Side-chain replacements in a minibinder for a CBS-domain protein

The target was a putative signal transduction protein with CBS domains, from Myxococcota.

Target sequence: MRVQEIMTADPTVLKPEDTLARADEEMMLGDIRHLPVVDRQGLLLGILSHRDVLAAGDGLDLPVSEYMAEDLVTVGPEVAAHEAAYLILRYAIGSVPVVDDDGHLVGIVTQTDFVRAAYGLLGGKVPVDQIELEEREADRV

Starting binder sequence: SDPEERAAILAIAARDFMERYGARRVTIVVRGPNGAEGVVEYERDDEPWESLYDRLLRVLEELARADQ

Modelled complex:
């Protein structure tokens, strides 16, 4: 399966001059943990996490550009989904922006997208692997 | 589904579970189409997360080969 098959297309985005307060509101209302930051042409500039918002403390009037991550790992929409999953694991990140050949944002793929894809692929069968994972950890606490 | 996709999904699901519940250790049991099973044990902070993917992939590939 390809990234474009599981990603959130046309995600909610921020502009670099948006405040962290607005970012926090968008994350809360949409139940979103990561928001891409784009310019007026849709070029990807950075990604802001809820952790970045919390790190600002009382600085919620500050622009997202001061707190966003700019050293980005991205994929194209035609990339195999497991390659995006590997990047999520390798770089210990929660999401990967999806960009076209020109660097314009076309989507975002997250850890949650892969968990949802797992449930869809299992098609109502007992997900033995996941059930045993959760129960064994619960038994330990 | 192919072993690479399954290994990726299981590794991400395990990370999601461990982060959500604060677990340090996880045991993942996978079953092949003929009922053979593999077991992967992982402890957070001892290895990078891609090591979990690599170990799951090896086990899943072995189960697929045993189905011959």
């Amino acid at each position: 399966m390809r990234v474009q098959e599981i990603m959130t297309a046309d995600p909610t985005v921020l502009k670099p001059e948006d405040t962290l307060a607005r970012a926090d509101e968008e994350m809360m209302l949409g139940d979103i943990r990561h928001l891409p930051v784009v310019d007026r042409q849709g070029l990807l500039l950075g990604i802001l996490s809820h952790r970045d918002v919390l790190a600002a403390g009382d600085g919620l009037d500050l622009p997202v550009s001061e707190y966003m991550a700019e050293d980005l790992v991205t994929v194209g929409p035609e990339v195999a989904a497991h390659e995006a999953a590997y990047l999520i694991l390798r770089y210990a990140i929660g999401s990967v922006p999806v960009v076209d050949d020109d660097g314009h944002l076309v989507g975002i793929v997250t850890q949650t997208d892969f968990v949802r894809a797992a449930y869809g692929l299992l098609g109502g069968k007992v997900p033995v692997d996941q059930i045993e994972l959760e129960e064994r950890e619960a038994d330990r606490v | 589904s192919d072993p690479e996709e399954r290994a990726a999904i299981l590794a991400i699901a395990a990370r999601d579970f461990m982060e959500r519940y604060g677990a340090r250790r996880v045991t993942i049991v996978v079953r092949g189409p003929n009922g053979a099973e593999g077991v992967v044990e992982y402890e957070r902070d001892d290895e990078p997360w891609e090591s979990l993917y690599d170990r799951l992939l090896r086990v899943l590939e072995e189960l697929a080969r045993a189905d011959q």

All structures, and all verdicts on whether binding rose, fell or held steady, were computed rather than measured.

The first candidate changed Arg15 to Ile in the binder's first helix. The arginine had hydrogen-bonded to target Gln111 and to the backbone of target Ile88 and Ile93. The replacement was predicted to diminish binding, so the starting design remained the parent. No reliable placement emerged, plausibly because a short hydrocarbon side chain could not satisfy those polar partners.

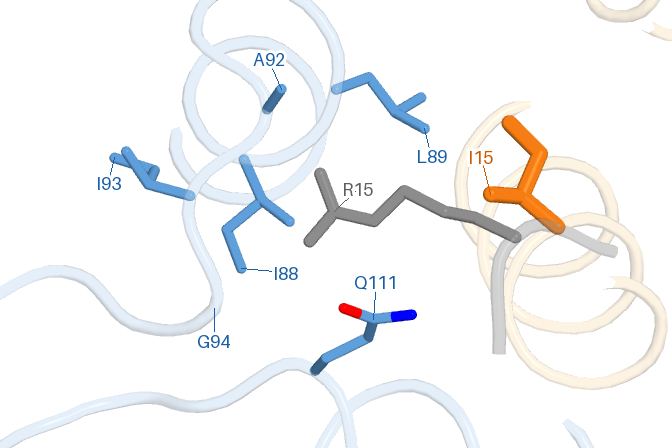
Arg15 to Ile near target Ile88, Ile93 and Gln111, with the old side chain gray, the new one orange and target residues blue. Only one of the repeated predictions is pictured each time, with dashes for its possible hydrogen bonds; the text goes by what most predictions agree on, which may be fewer bonds.

The next candidate tried Arg15 to Lys at the same hydrogen-bonding site. It was expected to be a stronger binder and became the parent. Lysine gave up the backbone bonds but kept the one to target Gln111 and lay against target Leu89, which binder Tyr53 now also reached. A slim chain with a charged tip probably suited this partly greasy, partly polar spot.

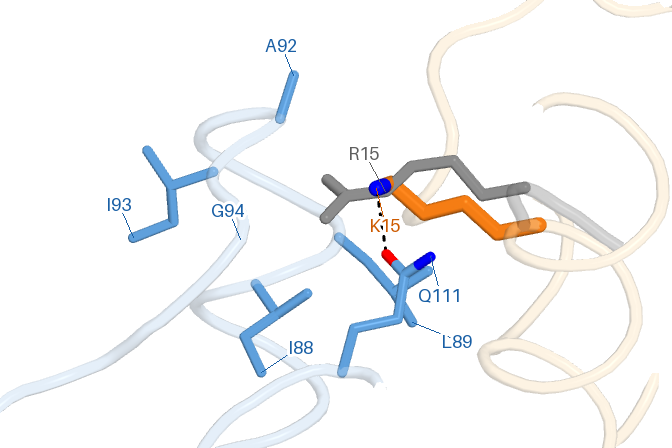
Arg15 to Lys beside target Ile88, Leu89 and Gln111.

Glu19 to Gly was then paired with Arg24 to Tyr. The glutamate had hydrogen-bonded to target Gln111, while the arginine, in a loop, had no lasting partner. The pair was computed to be unfavorable. Tyr24 formed a backbone bond with target Glu134 and touched target Glu135 and Arg136, but Gly19 contacted nothing, and binder Lys15 and Tyr53 left target Leu89. Losses along the helices may have outweighed the loop's gains.

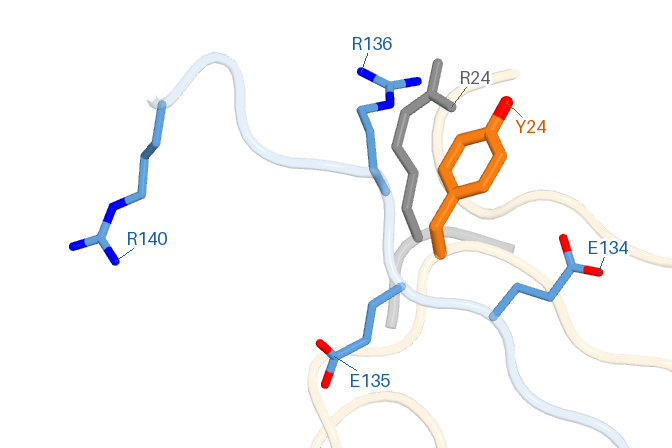
Arg24 to Tyr with target Glu134, Glu135 and Arg136.

Ala23 to Leu altered a loop residue with no steady hold on the target. Predicted binding was essentially unchanged, and the parent was kept. Leucine found no partner either, so its extra surface apparently went unused.

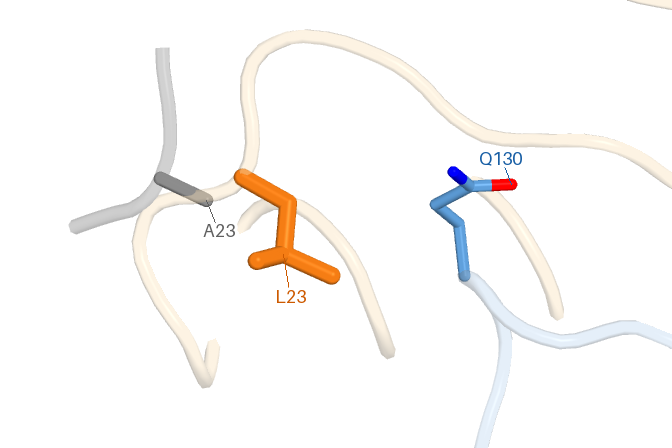
Ala23 to Leu, shown with target Gln130.

Another candidate combined Ala8 to Arg with Arg25 to Tyr. The alanine had rested against target His82, and the arginine, on the first strand, had grazed target Leu133. This was expected to be a much weaker binder, and it could not be docked with confidence. Crowding at position 8 was a possible cause, though the pair could not be separated.

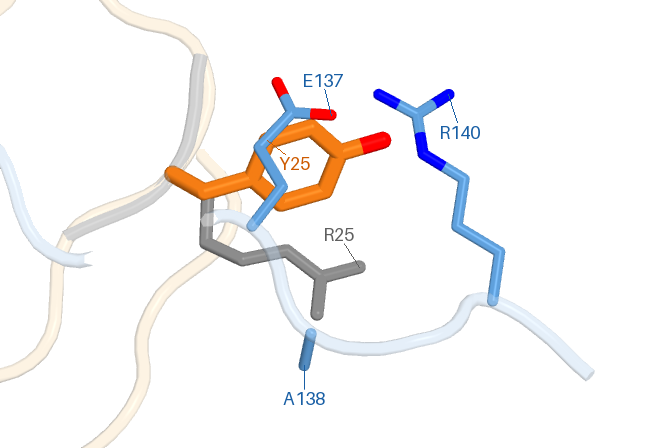
Arg25 to Tyr, overlaid on the parent's pose, near target Glu137, Ala138 and Arg140.

In the second helix, Glu50 to Ile replaced a residue lying against target Tyr86 and Arg90. The change was computed to be neutral and was not kept. Isoleucine touched target Tyr86 and Leu89, while binder Lys15 shifted from Leu89 toward target Ile88 and the Ile93 backbone. Contacts seemed to have been traded evenly.

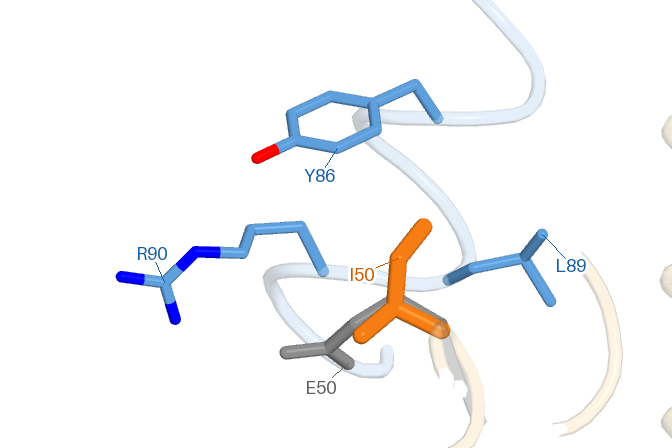
Glu50 to Ile beside target Tyr86, Leu89 and Arg90.

Ala8 to Lys, on its own, revisited the small residue facing target His82. It was predicted to destabilize the complex severely, and no credible pose was found. Together with the arginine result, this suggested that a long, positive side chain did not fit where the binder's helix approached the target's.

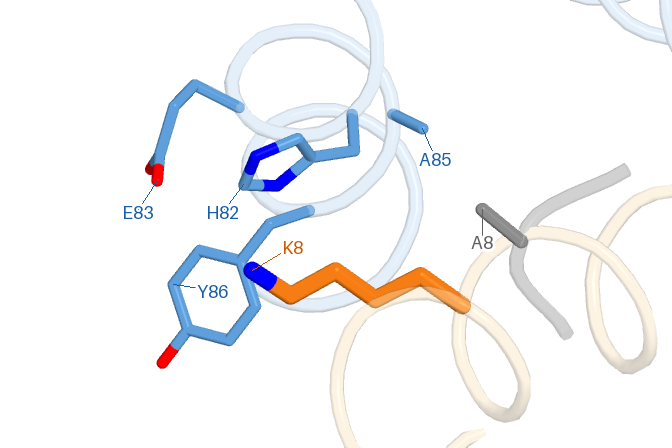
Ala8 to Lys near target His82, Ala85 and Tyr86.

Ala11 to Ile, Ala14 to Phe, Lys15 to Asn and Val26 to Phe came together. On the target, Ala11 had touched Leu89, Lys15 had engaged Leu89 and Gln111, Val26 had met Leu133, and Ala14 had only brushed it. The set was computed to be strongly unfavorable and left the binding mode uncertain. Overpacking or the loss of lysine's reach could each have been responsible.

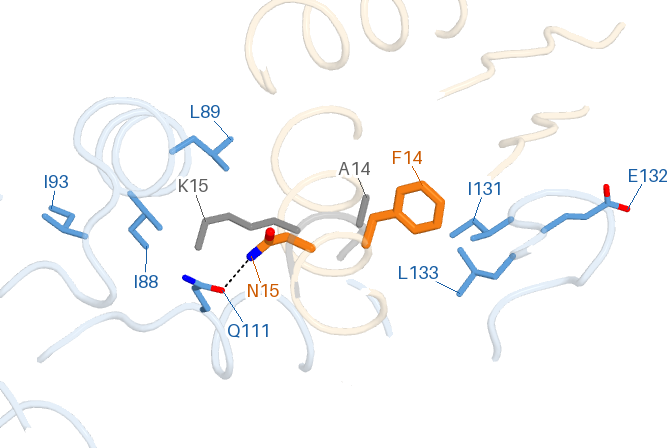
Lys15 to Asn and Ala14 to Phe, with target Leu89, Gln111 and Leu133.

The following candidate carried Phe17 to Tyr, Val29 to Ser, Glu50 to Leu and Asp54 to Leu. Their target contacts had been Leu133 for Phe17, Glu132 for Val29, Tyr86 and Arg90 for Glu50, and marginally Tyr86 for Asp54. It was expected to bind about as well as the parent, which stayed. Tyr17 retained target Leu133, Ser29 made a backbone bond to target Gln130, Leu50 held only target Tyr86, and Leu54 was unengaged. The added hydrophobic surface brought no evident net gain.

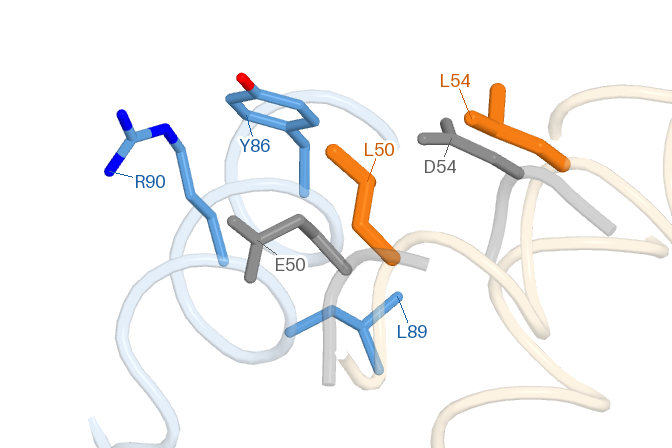
Glu50 to Leu and Asp54 to Leu near target Tyr86, Leu89 and Arg90.

Glu5 to Asp shortened a residue that touched target Met1 and hydrogen-bonded to its backbone. This was predicted to stabilize the complex and was carried forward. Aspartate kept both interactions, while binder Ile9 gained target Ala117 and binder Phe17 gained target Glu135. The shorter tether may have let the helix settle closer.

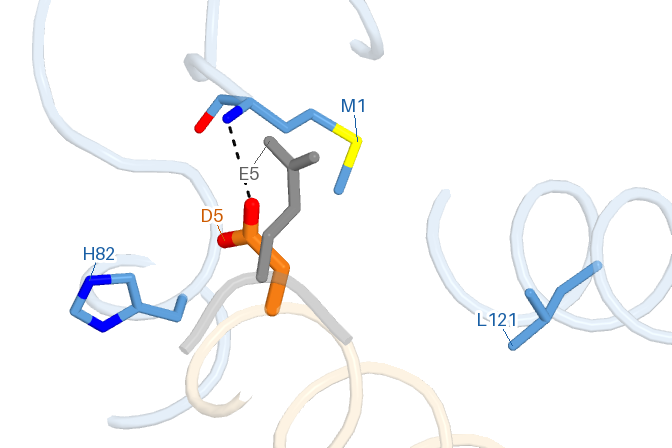
Glu5 to Asp with target Met1 and His82.

Next came Glu4 to Lys with Ile12 to Val. The glutamate had leaned on target His82, and the isoleucine had sat among target Ala85, Ile88, Leu89, Gln111 and Phe114. The pair was predicted to boost binding and became the parent. Both new residues kept those partners. Binder Leu10 reached target Asp129 and Lys15 added target Ala92 and the Ile93 backbone, although binder Arg31 lost a salt bridge to target Glu132. Valine perhaps allowed deeper seating, but its share was not isolated.

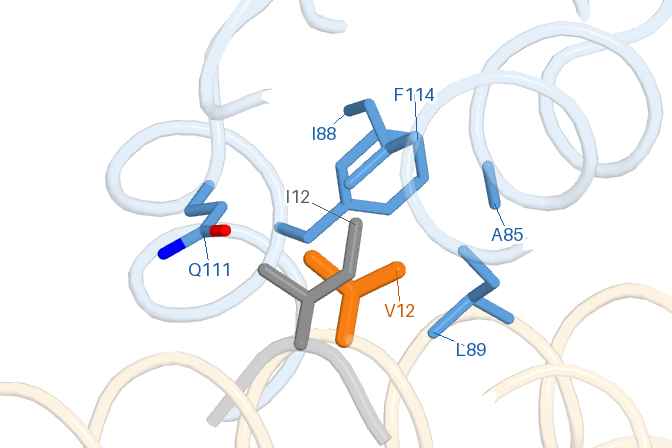
Ile12 to Val among target Ala85, Ile88, Leu89, Gln111 and Phe114.

Arg6 to Glu, Phe17 to Tyr, Tyr21 to Glu and Glu43 to Asp were tested together. Arg6 had formed a salt bridge with target Asp129 and Phe17 had touched target Leu133, while the others had no regular target contact. The candidate was expected to be a stronger binder and was adopted. The pose shifted, with Glu6 against target Leu121, Tyr17 just reaching target Glu135, and Glu21 and Asp43 still free. Several contacts with target residues 129 to 133 disappeared, so the contacts did not readily explain the gain.

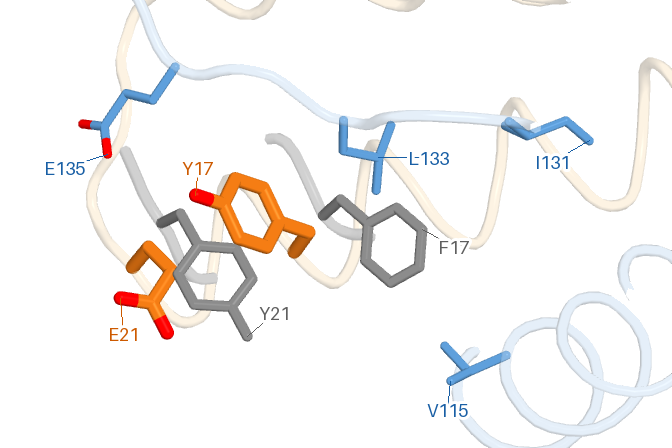
Phe17 to Tyr and Tyr21 to Glu, with target Leu133 and Glu135.

Asp5 to Arg was joined by Tyr17 to His. The aspartate had bonded to the target Met1 backbone, and the tyrosine had skimmed target Glu135. The combination was predicted to diminish binding. His17 hydrogen-bonded to that glutamate, but Arg5 merely lay against Met1. Arginine cannot accept a hydrogen bond as a carboxylate does, which may have been the greater cost.

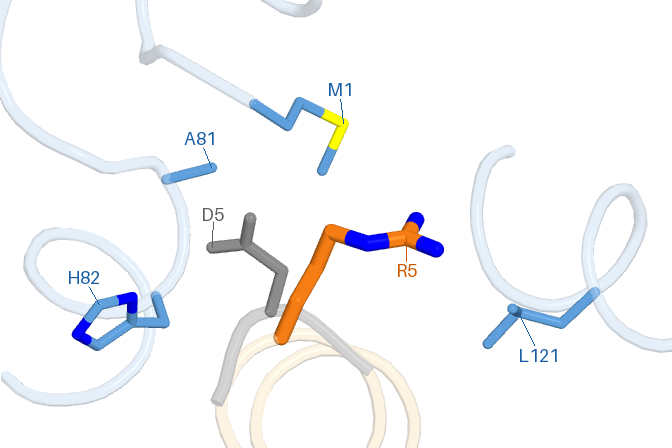
Asp5 to Arg near target Met1 and His82.

Ala8 to Gly and Glu50 to Thr altered the residues facing target His82 and target Tyr86 and Arg90, respectively. The pair was computed to be favorable and became the parent. Gly8 lightly met target Ala85, and Thr50 added target Leu89 to the old partners. Binder Asp5 gained a bond to the target His82 backbone, and binder Ile9 reached target Phe114. A closer approach at position 8 would fit the earlier results there, though threonine may also have contributed.

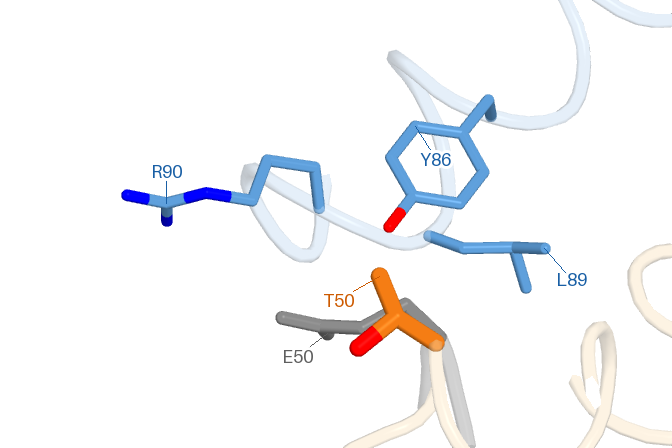
Glu50 to Thr against target Tyr86, Leu89 and Arg90.

Val12 to Glu came with Tyr17 to Phe. Valine had occupied the pocket around target Ile88, Leu89 and Phe114, and tyrosine by then rested on target Leu133. The result was expected to be a far weaker binder, with no dependable pose. Earlier parents had tolerated Phe17, so burying a charge in the hydrophobic pocket was the likelier cause.

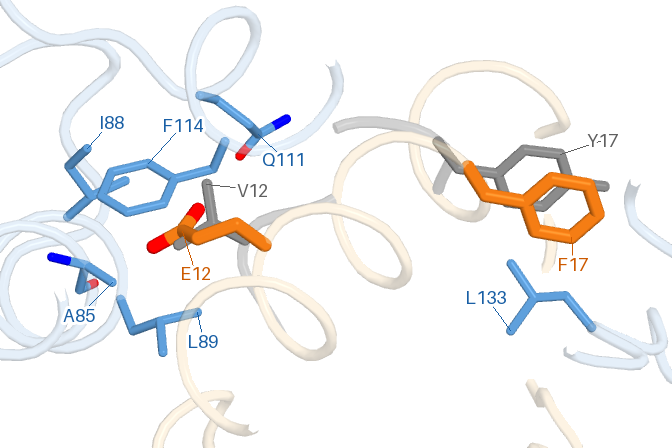
Val12 to Glu and Tyr17 to Phe, with target Ile88, Leu89, Phe114 and Leu133.

Glu19 to Ile changed only the glutamate bonded to target Gln111. It was predicted to destabilize the complex. Isoleucine made no lasting contact, binder Lys15 slipped off target Ala92, and binder Thr27 lost its backbone bond to target Glu134. As with glycine here, the missing hydrogen bond probably mattered.

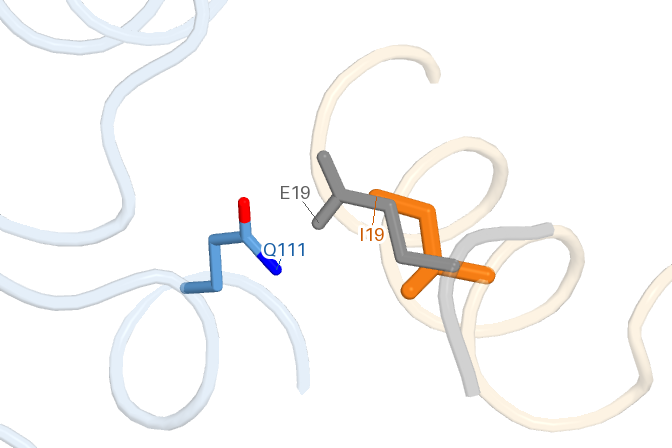
Glu19 to Ile beside target Gln111.

Asp16 to Ser was combined with Arg55 to Lys. The aspartate had formed a salt bridge with target Arg33, bonded to target Gln111 and touched target Val115, whereas Arg55 had no stable partner. Computed binding stayed about level, and the parent was retained. Ser16 merely touched Gln111 and Lys55 remained free. The lost polar contacts apparently contributed little net benefit, perhaps because water competed for them.

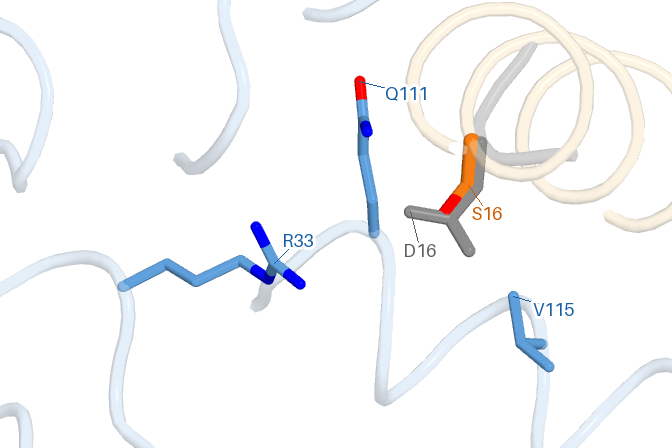
Asp16 to Ser with target Arg33, Gln111 and Val115.

A further candidate carried Asp5 to Asn, Leu10 to Tyr, Ala13 to Ile and Arg24 to Lys. On the target, Asp5 had bonded to the Met1 and His82 backbones, Leu10 had touched Leu121 and Ile131, Ala13 had met Val115, and Arg24 had met Asp139. The set was computed to be unfavorable. Asn5 lost target Met1, Tyr10 exchanged target Leu121 for a bond to target Gln130, Ile13 added target Ala118, and Lys24 hardly reached its old partner. Bulkier side chains may have displaced the helix, but no replacement could be singled out.

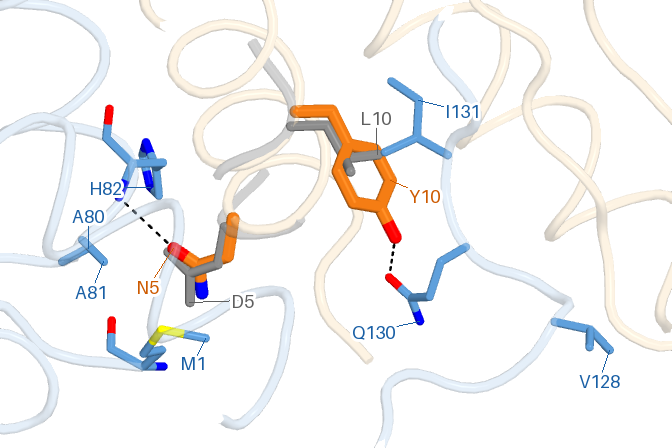
Asp5 to Asn and Leu10 to Tyr, with target Met1, His82, Gln130 and Ile131.

The best design overall was the candidate that introduced Gly8 and Thr50. It also inherited Lys4, Asp5, Glu6, Val12, Lys15, Tyr17, Glu21 and Asp43. It was expected to be a much stronger binder than the starting design, and its interface was modelled with confidence.

Final binder sequence: SDPKDEAGILAVAAKDYMEREGARRVTIVVRGPNGAEGVVEYDRDDEPWTSLYDRLLRVLEELARADQ

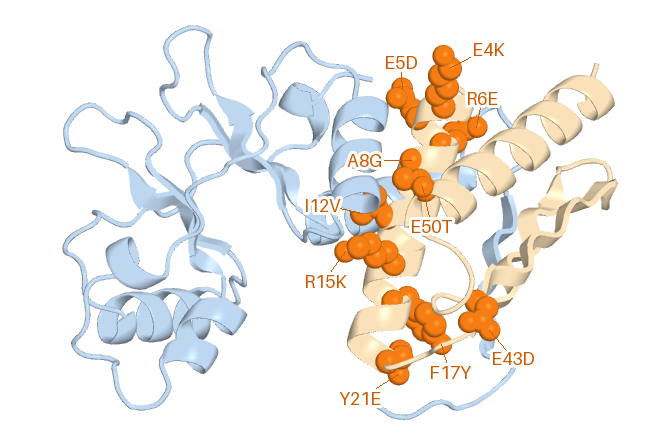
The final complex, with the target pale blue, the binder pale orange and side chains differing from the start as orange spheres.

The predictions favored a first helix seated close against the target's helices. That meant a tiny residue at binder position 8, a compact hydrophobic one at 12 in the pocket of target Ile88, Leu89 and Phe114, and nonpolar Ile9 and Leu10 toward target Leu121. Around this core they favored a short acid at 5 for the target Met1 and His82 backbones, lysine at 15, and glutamate at 19 for target Gln111. The binder's first strand paired with target Glu132 and Glu134 through its backbone, while Trp49, Thr50 and Tyr53 covered the target's Tyr86 and Leu89 patch. Positions 16, 23 and 50 appeared tolerant. The predictions argued against long basic residues at 8, a charge at 12, and giving up the hydrogen-bonding side chains at 5, 15 and 19.